Engineer: The target is a DUF3088 domain-containing protein from Verrucomicrobiota: MNRDHLYIIKSGFQHEGHGPYYCPGCAEMVGLLEFYPELKEHVEIHWVDFARPRPELVELLGAENQSCPVLVLAAAPANLPSGLIIHSAHGRSFIEGTREIGLYLAHVRGTGRPFPP

The starting design is a 79-residue minibinder: QSSSAAALFSSSMTESEVIALLRAVLRNGEASGFTLEEAQELRRRNKSSDVARYLAEQLIRQVLLHQYQERQRRRRRRQ

Predicted complex (target, then binder):
């Protein structure tokens, strides 16, 4: 793995017979990549279906770690912002949550930071 | 045990009970009764439910905004 892998849920899904929906946190990550397209040199986008199981995530992180958006890190991070939690599973480091991913990318890639401070 | 709003969330609650309580907290503007850490733990604890996780994410956003607004209020009173 030479880039971080960002897992995003495909829009247009159904839930309990209703839809279509989109994942708001995933939509925000798409927006971030639109604002900072240079991130794609360092972040590879992976689209997954809403329905569980999400087999790519189950294989990489285990069945208990299928939430999106999630950033699977290419290498163990160094010099992280205070209070940013890096999770570990199956020998891989990952960041869960829209704001947390945004804070990480701002730190390592110099993008704008999620509001509010 | 704290009387914080987070204490209302028992580890024995079903997914449906967690969802209902999160919706009530958000509707009633009760996010100020949570620390950021408590809201993040609710998101982590309920990550097997996309609906509960989404609602916990909304709670985190309200906690962050509340904390920011409190900081701004304290700044202005000092001036």
């Amino acid at each position: 793995m030479n880039r971080d892998h960002l897992y995003i849920i495909k829009s247009g899904f159904q839930h309990e017979g209703h839809g279509p929906y989109y994942c708001p946190g995933c939509a925000e990550m798409v927006g971030l990549l639109e604002f900072y397209p240079e991130l794609k040199e360092h972040v590879e986008i992976h689209w997954v279906d809403f329905a569980r199981p999400r087999p790519e995530l189950v294989e990489l992180l285990g069945a208990e770690n299928q939430s999106c958006p999630v950033l699977v890190l290419a290498a163990a991070p160094a010099n992280l912002p205070s209070g940013l939690i890096i999770h570990s599973a199956h020998g891989r480091s990952f960041i869960e949550g829209t704001r947390e991913i945004g804070l990480y990318l701002a730190h390592v890639r110099g993008t704008g930071r999620p509001f509010p401070p | 045990q704290s009387s914080s709003a987070a204490a209302l969330f028992s580890s024995s609650m079903t997914e449906s009970e967690v969802i209902a309580l999160l919706r009530a907290v958000l509707r009633n503007g009760e996010a100020s009764g949570f620390t950021l850490e408590e809201a993040q733990e609710l998101r982590r604890r309920n990550k097997s439910s996309d609906v509960a996780r989404y609602l916990a994410e909304q709670l985190i956003r309200q906690v962050l905004l509340h904390q920011y607004q409190e900081r701004q209020r304290r700044r202005r009173r000092r001036q």

Where do they meet?

Analyst: The binder's second and third helices and their connecting loop cover a site that includes the target's Arg52, Arg54, Glu96 to Glu100, and Phe115 to Pro117. All structures and binding changes here are computed predictions, not measurements.

Engineer: How would you describe the impact of the binder edits Gln40 to Lys, Lys47 to Ala and Leu65 to Met?

Analyst: Strongly negative, most likely; no reliable binding pose emerges. Gln40 hydrogen-bonds to the target's Glu100, Lys47 to its Arg52, Glu64, Asn65 and Ser67, and Leu65 only grazes its Pro116. Shortening Lys47 may loosen the loop, but that edit is not isolated.

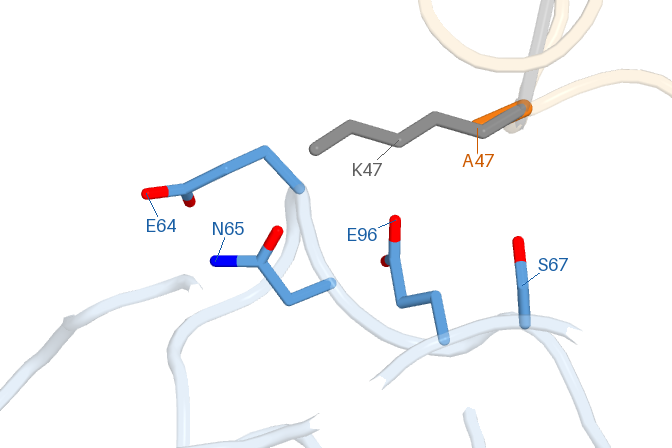
Lys47 to Ala, overlaid on the earlier pose near target Glu64, Asn65 and Ser67, with the old side chain gray, the new orange and target residues blue. In every panel, a dashed line is a polar contact in that particular model; the discussion ignores those that don't recur across predictions.

Engineer: In which direction do Arg43 to Gly, Val51 to Arg and Leu64 to Val push binding?

Analyst: Sharply downward in the prediction, which finds no convincing placement. Glycine cannot keep Arg43's salt bridge to the target's Glu100. Val51 and Leu64, which rest against the target's His15 and Arg99 respectively, also change, so the cause is unclear.

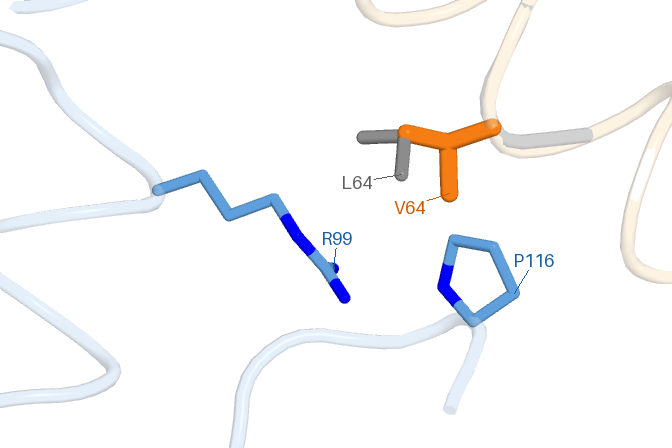
Leu64 to Val, overlaid on the earlier pose near target Arg99 and Pro116.

Engineer: Is the binder improved by Arg43 to Lys, Lys47 to Gln and Ser48 to Gln?

Analyst: It appears not; predicted binding falls steeply and the pose becomes uncertain. Lysine keeps Arg43's charge but has less reach and fewer hydrogen-bond donors for the target's Glu100. The loop edits could also matter, altering Lys47's hydrogen bonds and Ser48's faint contact with the target's Arg52.

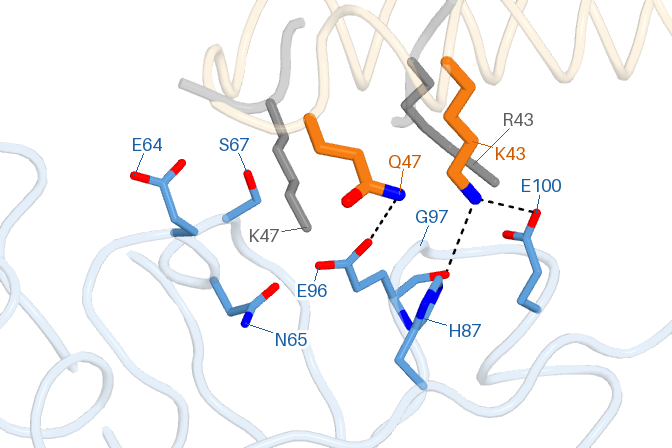
Lys47 to Gln and Arg43 to Lys, with target Asn65, Glu96 and Glu100.

Engineer: Is the Leu64 to Ala mutant a better binder than the starting design?

Analyst: Yes, it is predicted to be better, and becomes the current lead. Alanine still lies against the target's Arg99. Elsewhere, the binder's Arg44 gains a hydrogen bond to the target's Asn65, contact with His87 and a salt bridge to Glu96, while the binder's Val51 leaves His15. Less bulk may let the helices settle differently.

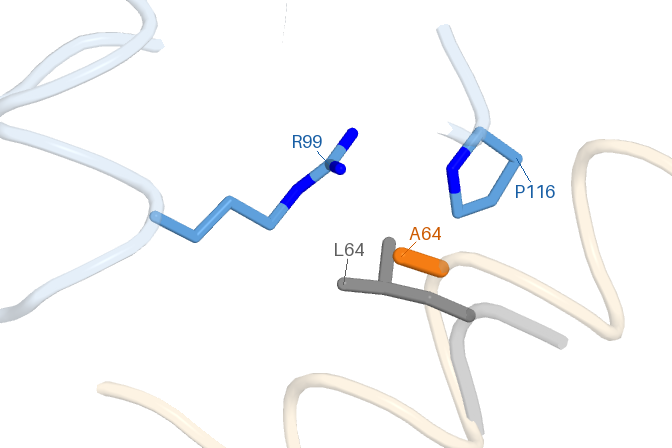
Leu64 to Ala, with target Arg99 and Pro116.

Engineer: Following Tyr68 to Met, how does the binder compare with the current lead?

Analyst: It is expected to bind worse. Both side chains touch the target's Phe115, Pro116 and Pro117, so the contacts alone do not explain the drop. A flat aromatic ring may suit those rings better than a flexible chain does.

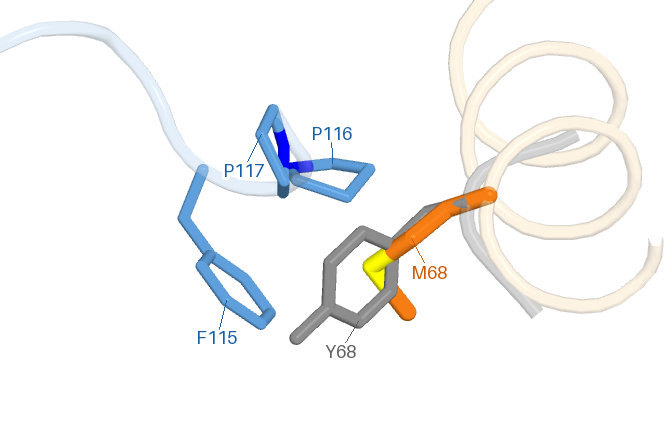
Tyr68 to Met, with target Phe115, Pro116 and Pro117.

Engineer: Should Arg43 to Gly, by itself, be considered a downgrade?

Analyst: Yes, a large predicted downgrade, leaving no dependable pose. Glycine removes the salt bridge to the target's Glu100 and may also destabilize the second helix. This edit alone could account for the earlier loss in the mutant that contains it.

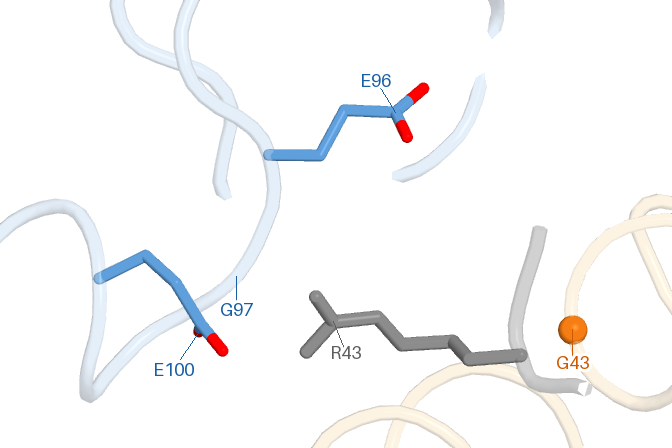
Arg43 to Gly, with target Glu96, Gly97 and Glu100.

Engineer: What is the impact of Arg43 to Glu, Glu57 to Lys and Ala64 to Met?

Analyst: Very negative, most likely, with the docking unresolved. Position 43 now has the same charge as its former partner, the target's Glu100. Lysine cannot accept hydrogen bonds from the target's Thr98 as Glu57 does, and methionine restores bulk beside the target's Arg99. Any of these could contribute.

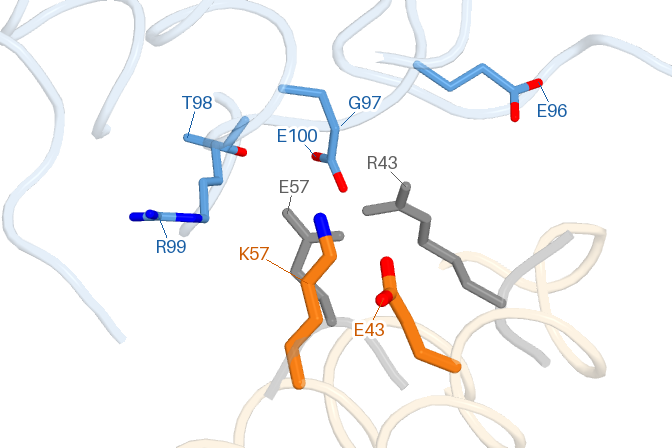
Glu57 to Lys and Arg43 to Glu, with target Thr98 and Glu100.

Engineer: Which way does Glu57 to Ala push binding?

Analyst: Far downward in the prediction, with no trustworthy pose. Glu57 sits near the target's like-charged Glu100, but it also hydrogen-bonds to both the backbone and side chain of the target's Thr98. Those bonds apparently outweigh any repulsion.

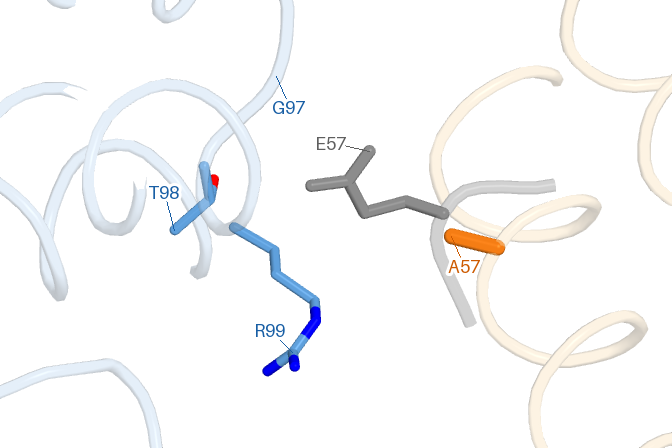
Glu57 to Ala, with target Gly97, Thr98 and Arg99.

Engineer: Do Arg44 to Ile, Tyr54 to Gln and Glu57 to Lys improve the binder?

Analyst: It appears not; modelled binding is much worse and the placement is unsettled. Isoleucine cannot form Arg44's polar bonds to the target's Asn65 and Glu96, and glutamine replaces the ring lying on its Pro24. Losing Glu57 may be enough, given the alanine result.

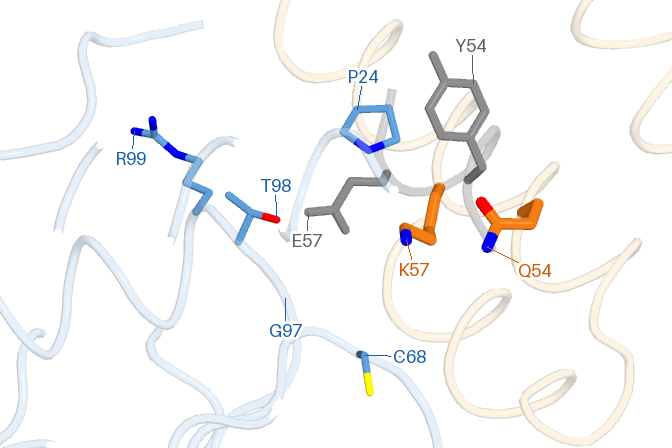
Glu57 to Lys and Tyr54 to Gln, with target Pro24 and Thr98.

Engineer: With Gln40 to Arg, Arg44 to His and Tyr54 to Met, is the mutant better than the current lead?

Analyst: Yes, it is the better binder in the prediction, and all three edits carry forward. Arg40 turns a hydrogen bond with the target's Glu100 into a salt bridge, despite the target's nearby Arg99. His44 stays against the target's His87 and hydrogen-bonds to Glu96, giving up Asn65. Met54 rests on the target's Cys23, whereas tyrosine touches Pro24.

The binder's Lys47 also trades contact with the target's Glu64 for a salt bridge to Glu96, and its Val51 returns to His15. No single edit can take the credit.

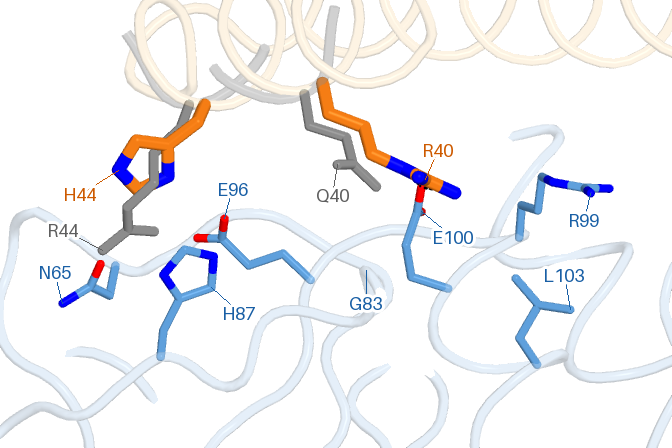
Arg44 to His and Gln40 to Arg, with target His87, Glu96, Arg99 and Glu100.

Engineer: After Ala7 to Ser, Asn28 to Arg and Arg74 to Gln, how does binding compare?

Analyst: It is predicted to be comparable, so the current lead stays. None of these positions keeps a lasting contact with the target, before or after.

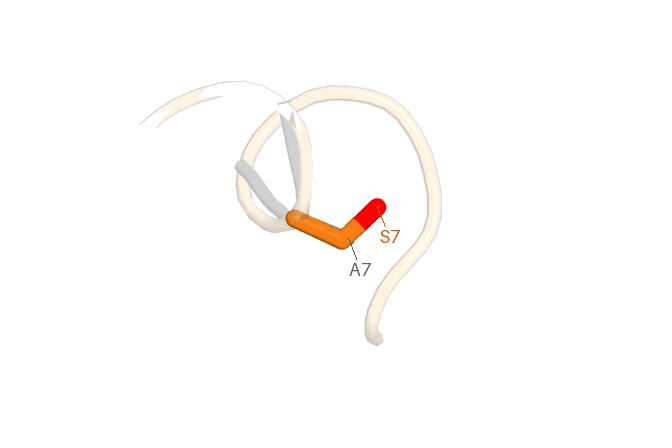
Ala7 to Ser, with no target residue close enough to draw.

Engineer: Is the mutant with Asp50 to Asn, Ala64 to Leu and Leu65 to Tyr a downgrade?

Analyst: Yes, a severe one in the prediction, with no credible pose. Asp50 lies against the target's Phe50 and forms salt bridges with its Arg52 and Arg54, which neutral asparagine cannot do. The other edits add bulk near the target's Arg99 and Pro116, so lost charge and crowding are both plausible causes.

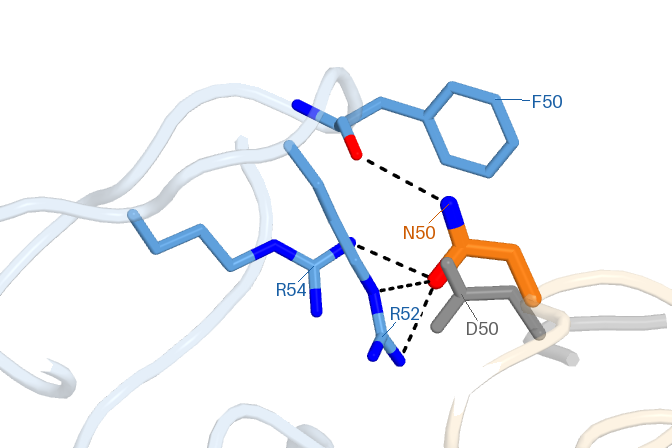
Asp50 to Asn, with target Phe50, Arg52 and Arg54.

Engineer: How would you describe the impact of Arg53 to Lys, Glu57 to Met and Arg61 to Lys?

Analyst: Heavily negative, most likely; the binder has no clear placement. Arg53 touches the target's Ser67 and bonds to its Cys68 backbone, while Arg61 pairs with its Glu28. The lysines keep those positive charges, but methionine cannot replace Glu57's bonds to Thr98, making it the likeliest cause.

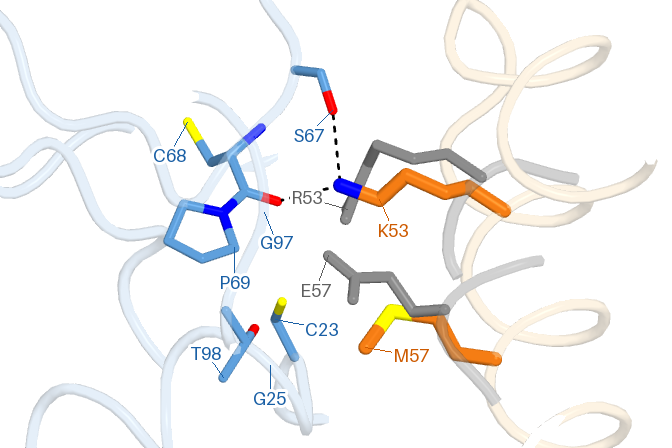
Arg53 to Lys and Glu57 to Met, with target Ser67, Cys68 and Thr98.

Engineer: In which direction do Ala5 to Gln, Arg40 to Gln and Ser48 to Ala push binding?

Analyst: Nowhere; predicted binding stays about level, and the current lead stands. Position 5 stays off the interface. Gln40 returns to a hydrogen bond with the target's Glu100, and Ala48's backbone bonds to the target's Arg52, which serine only brushes. Arg40's salt bridge seems dispensable, unless the edits offset each other.

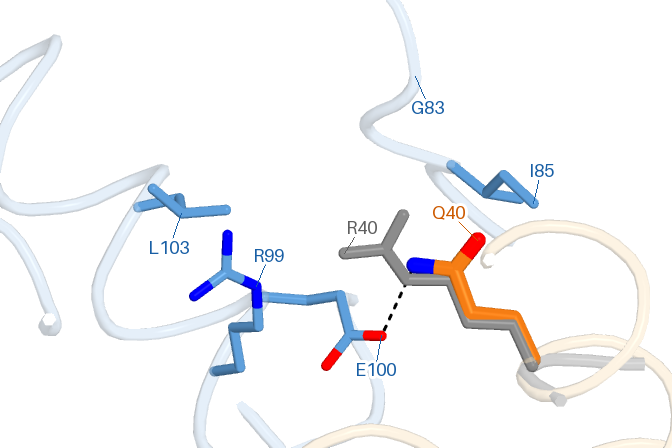
Arg40 to Gln, with target Arg99, Glu100 and Leu103.

Engineer: Is the binder improved by Arg27 to Ala?

Analyst: It appears not; the prediction hardly changes, and the edit is dropped. Neither side chain at this first-helix position engages the target consistently.

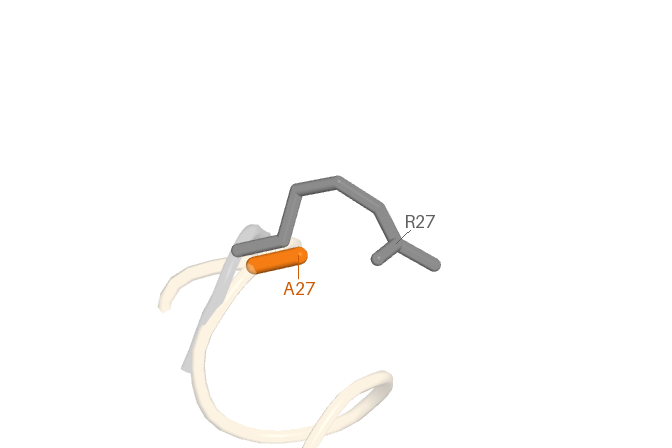
Arg27 to Ala, with no target residue close enough to draw.

Engineer: Do Ser48 to Gly, Arg53 to Val and Gln58 to Glu make a better binder than the current lead?

Analyst: Yes, a better one by prediction, and all three are kept. Gly48, like serine, just grazes the target's Arg52. Val53 stays on the target's Ser67 but loses the bond to Cys68, and Glu58 gives up a faint contact with its Pro24. Meanwhile, the binder's Arg43 gains a hydrogen bond to the target's Glu96 backbone. A small repositioning may help, though the contacts leave the gain largely unexplained.

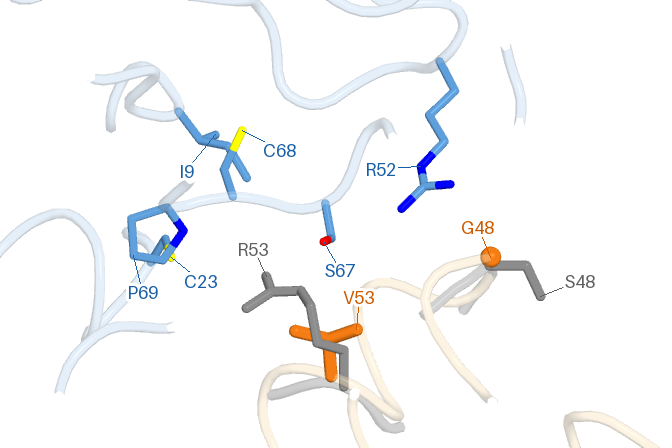
Arg53 to Val and Ser48 to Gly, with target Arg52, Ser67 and Cys68.

Engineer: Which design is best overall?

Analyst: That last mutant, carrying Arg40, His44, Gly48, Val53, Met54, Glu58 and Ala64. It is predicted to bind far better than the start, with a confidently modelled interface: QSSSAAALFSSSMTESEVIALLRAVLRNGEASGFTLEEARELRHRNKGSDVAVMLAEELIRQVALHQYQERQRRRRRRQ

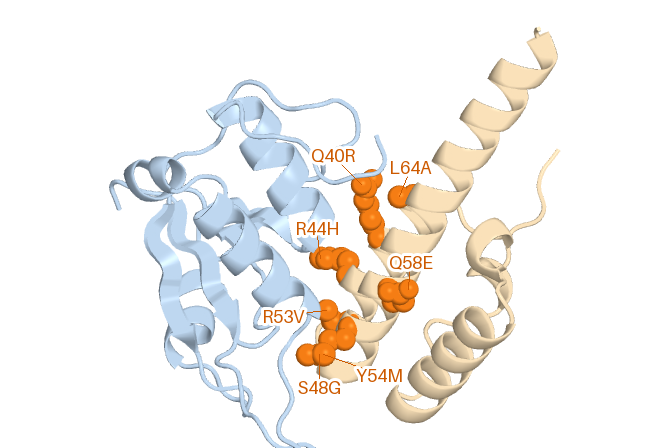
The final complex, with the target pale blue, the binder pale orange and side chains that differ from the start as orange spheres.

Engineer: What does this target want from a binder?

Analyst: Single edits give the clearest guidance. The predictions favor arginine at binder position 43 for the target's Glu100, glutamate at 57 for its Thr98, an aromatic tyrosine at 68 for its Phe115 to Pro117, and a small alanine at 64 beside its Arg99.

With less certainty, they favor keeping the binder's Asp50 between the target's Arg52 and Arg54, Lys47 by its Asn65, and Arg61 opposite its Glu28. The best design also puts His44 against the target's His87 and Glu96, and nonpolar Val51, Val53 and Met54 against its His15, Ser67 and Cys23, respectively. Position 40 accepts arginine or glutamine.

They argue against replacing Arg43, adding bulk at 64, or removing Glu57 just because a like charge is nearby. Edits away from the interface bring no predicted gain.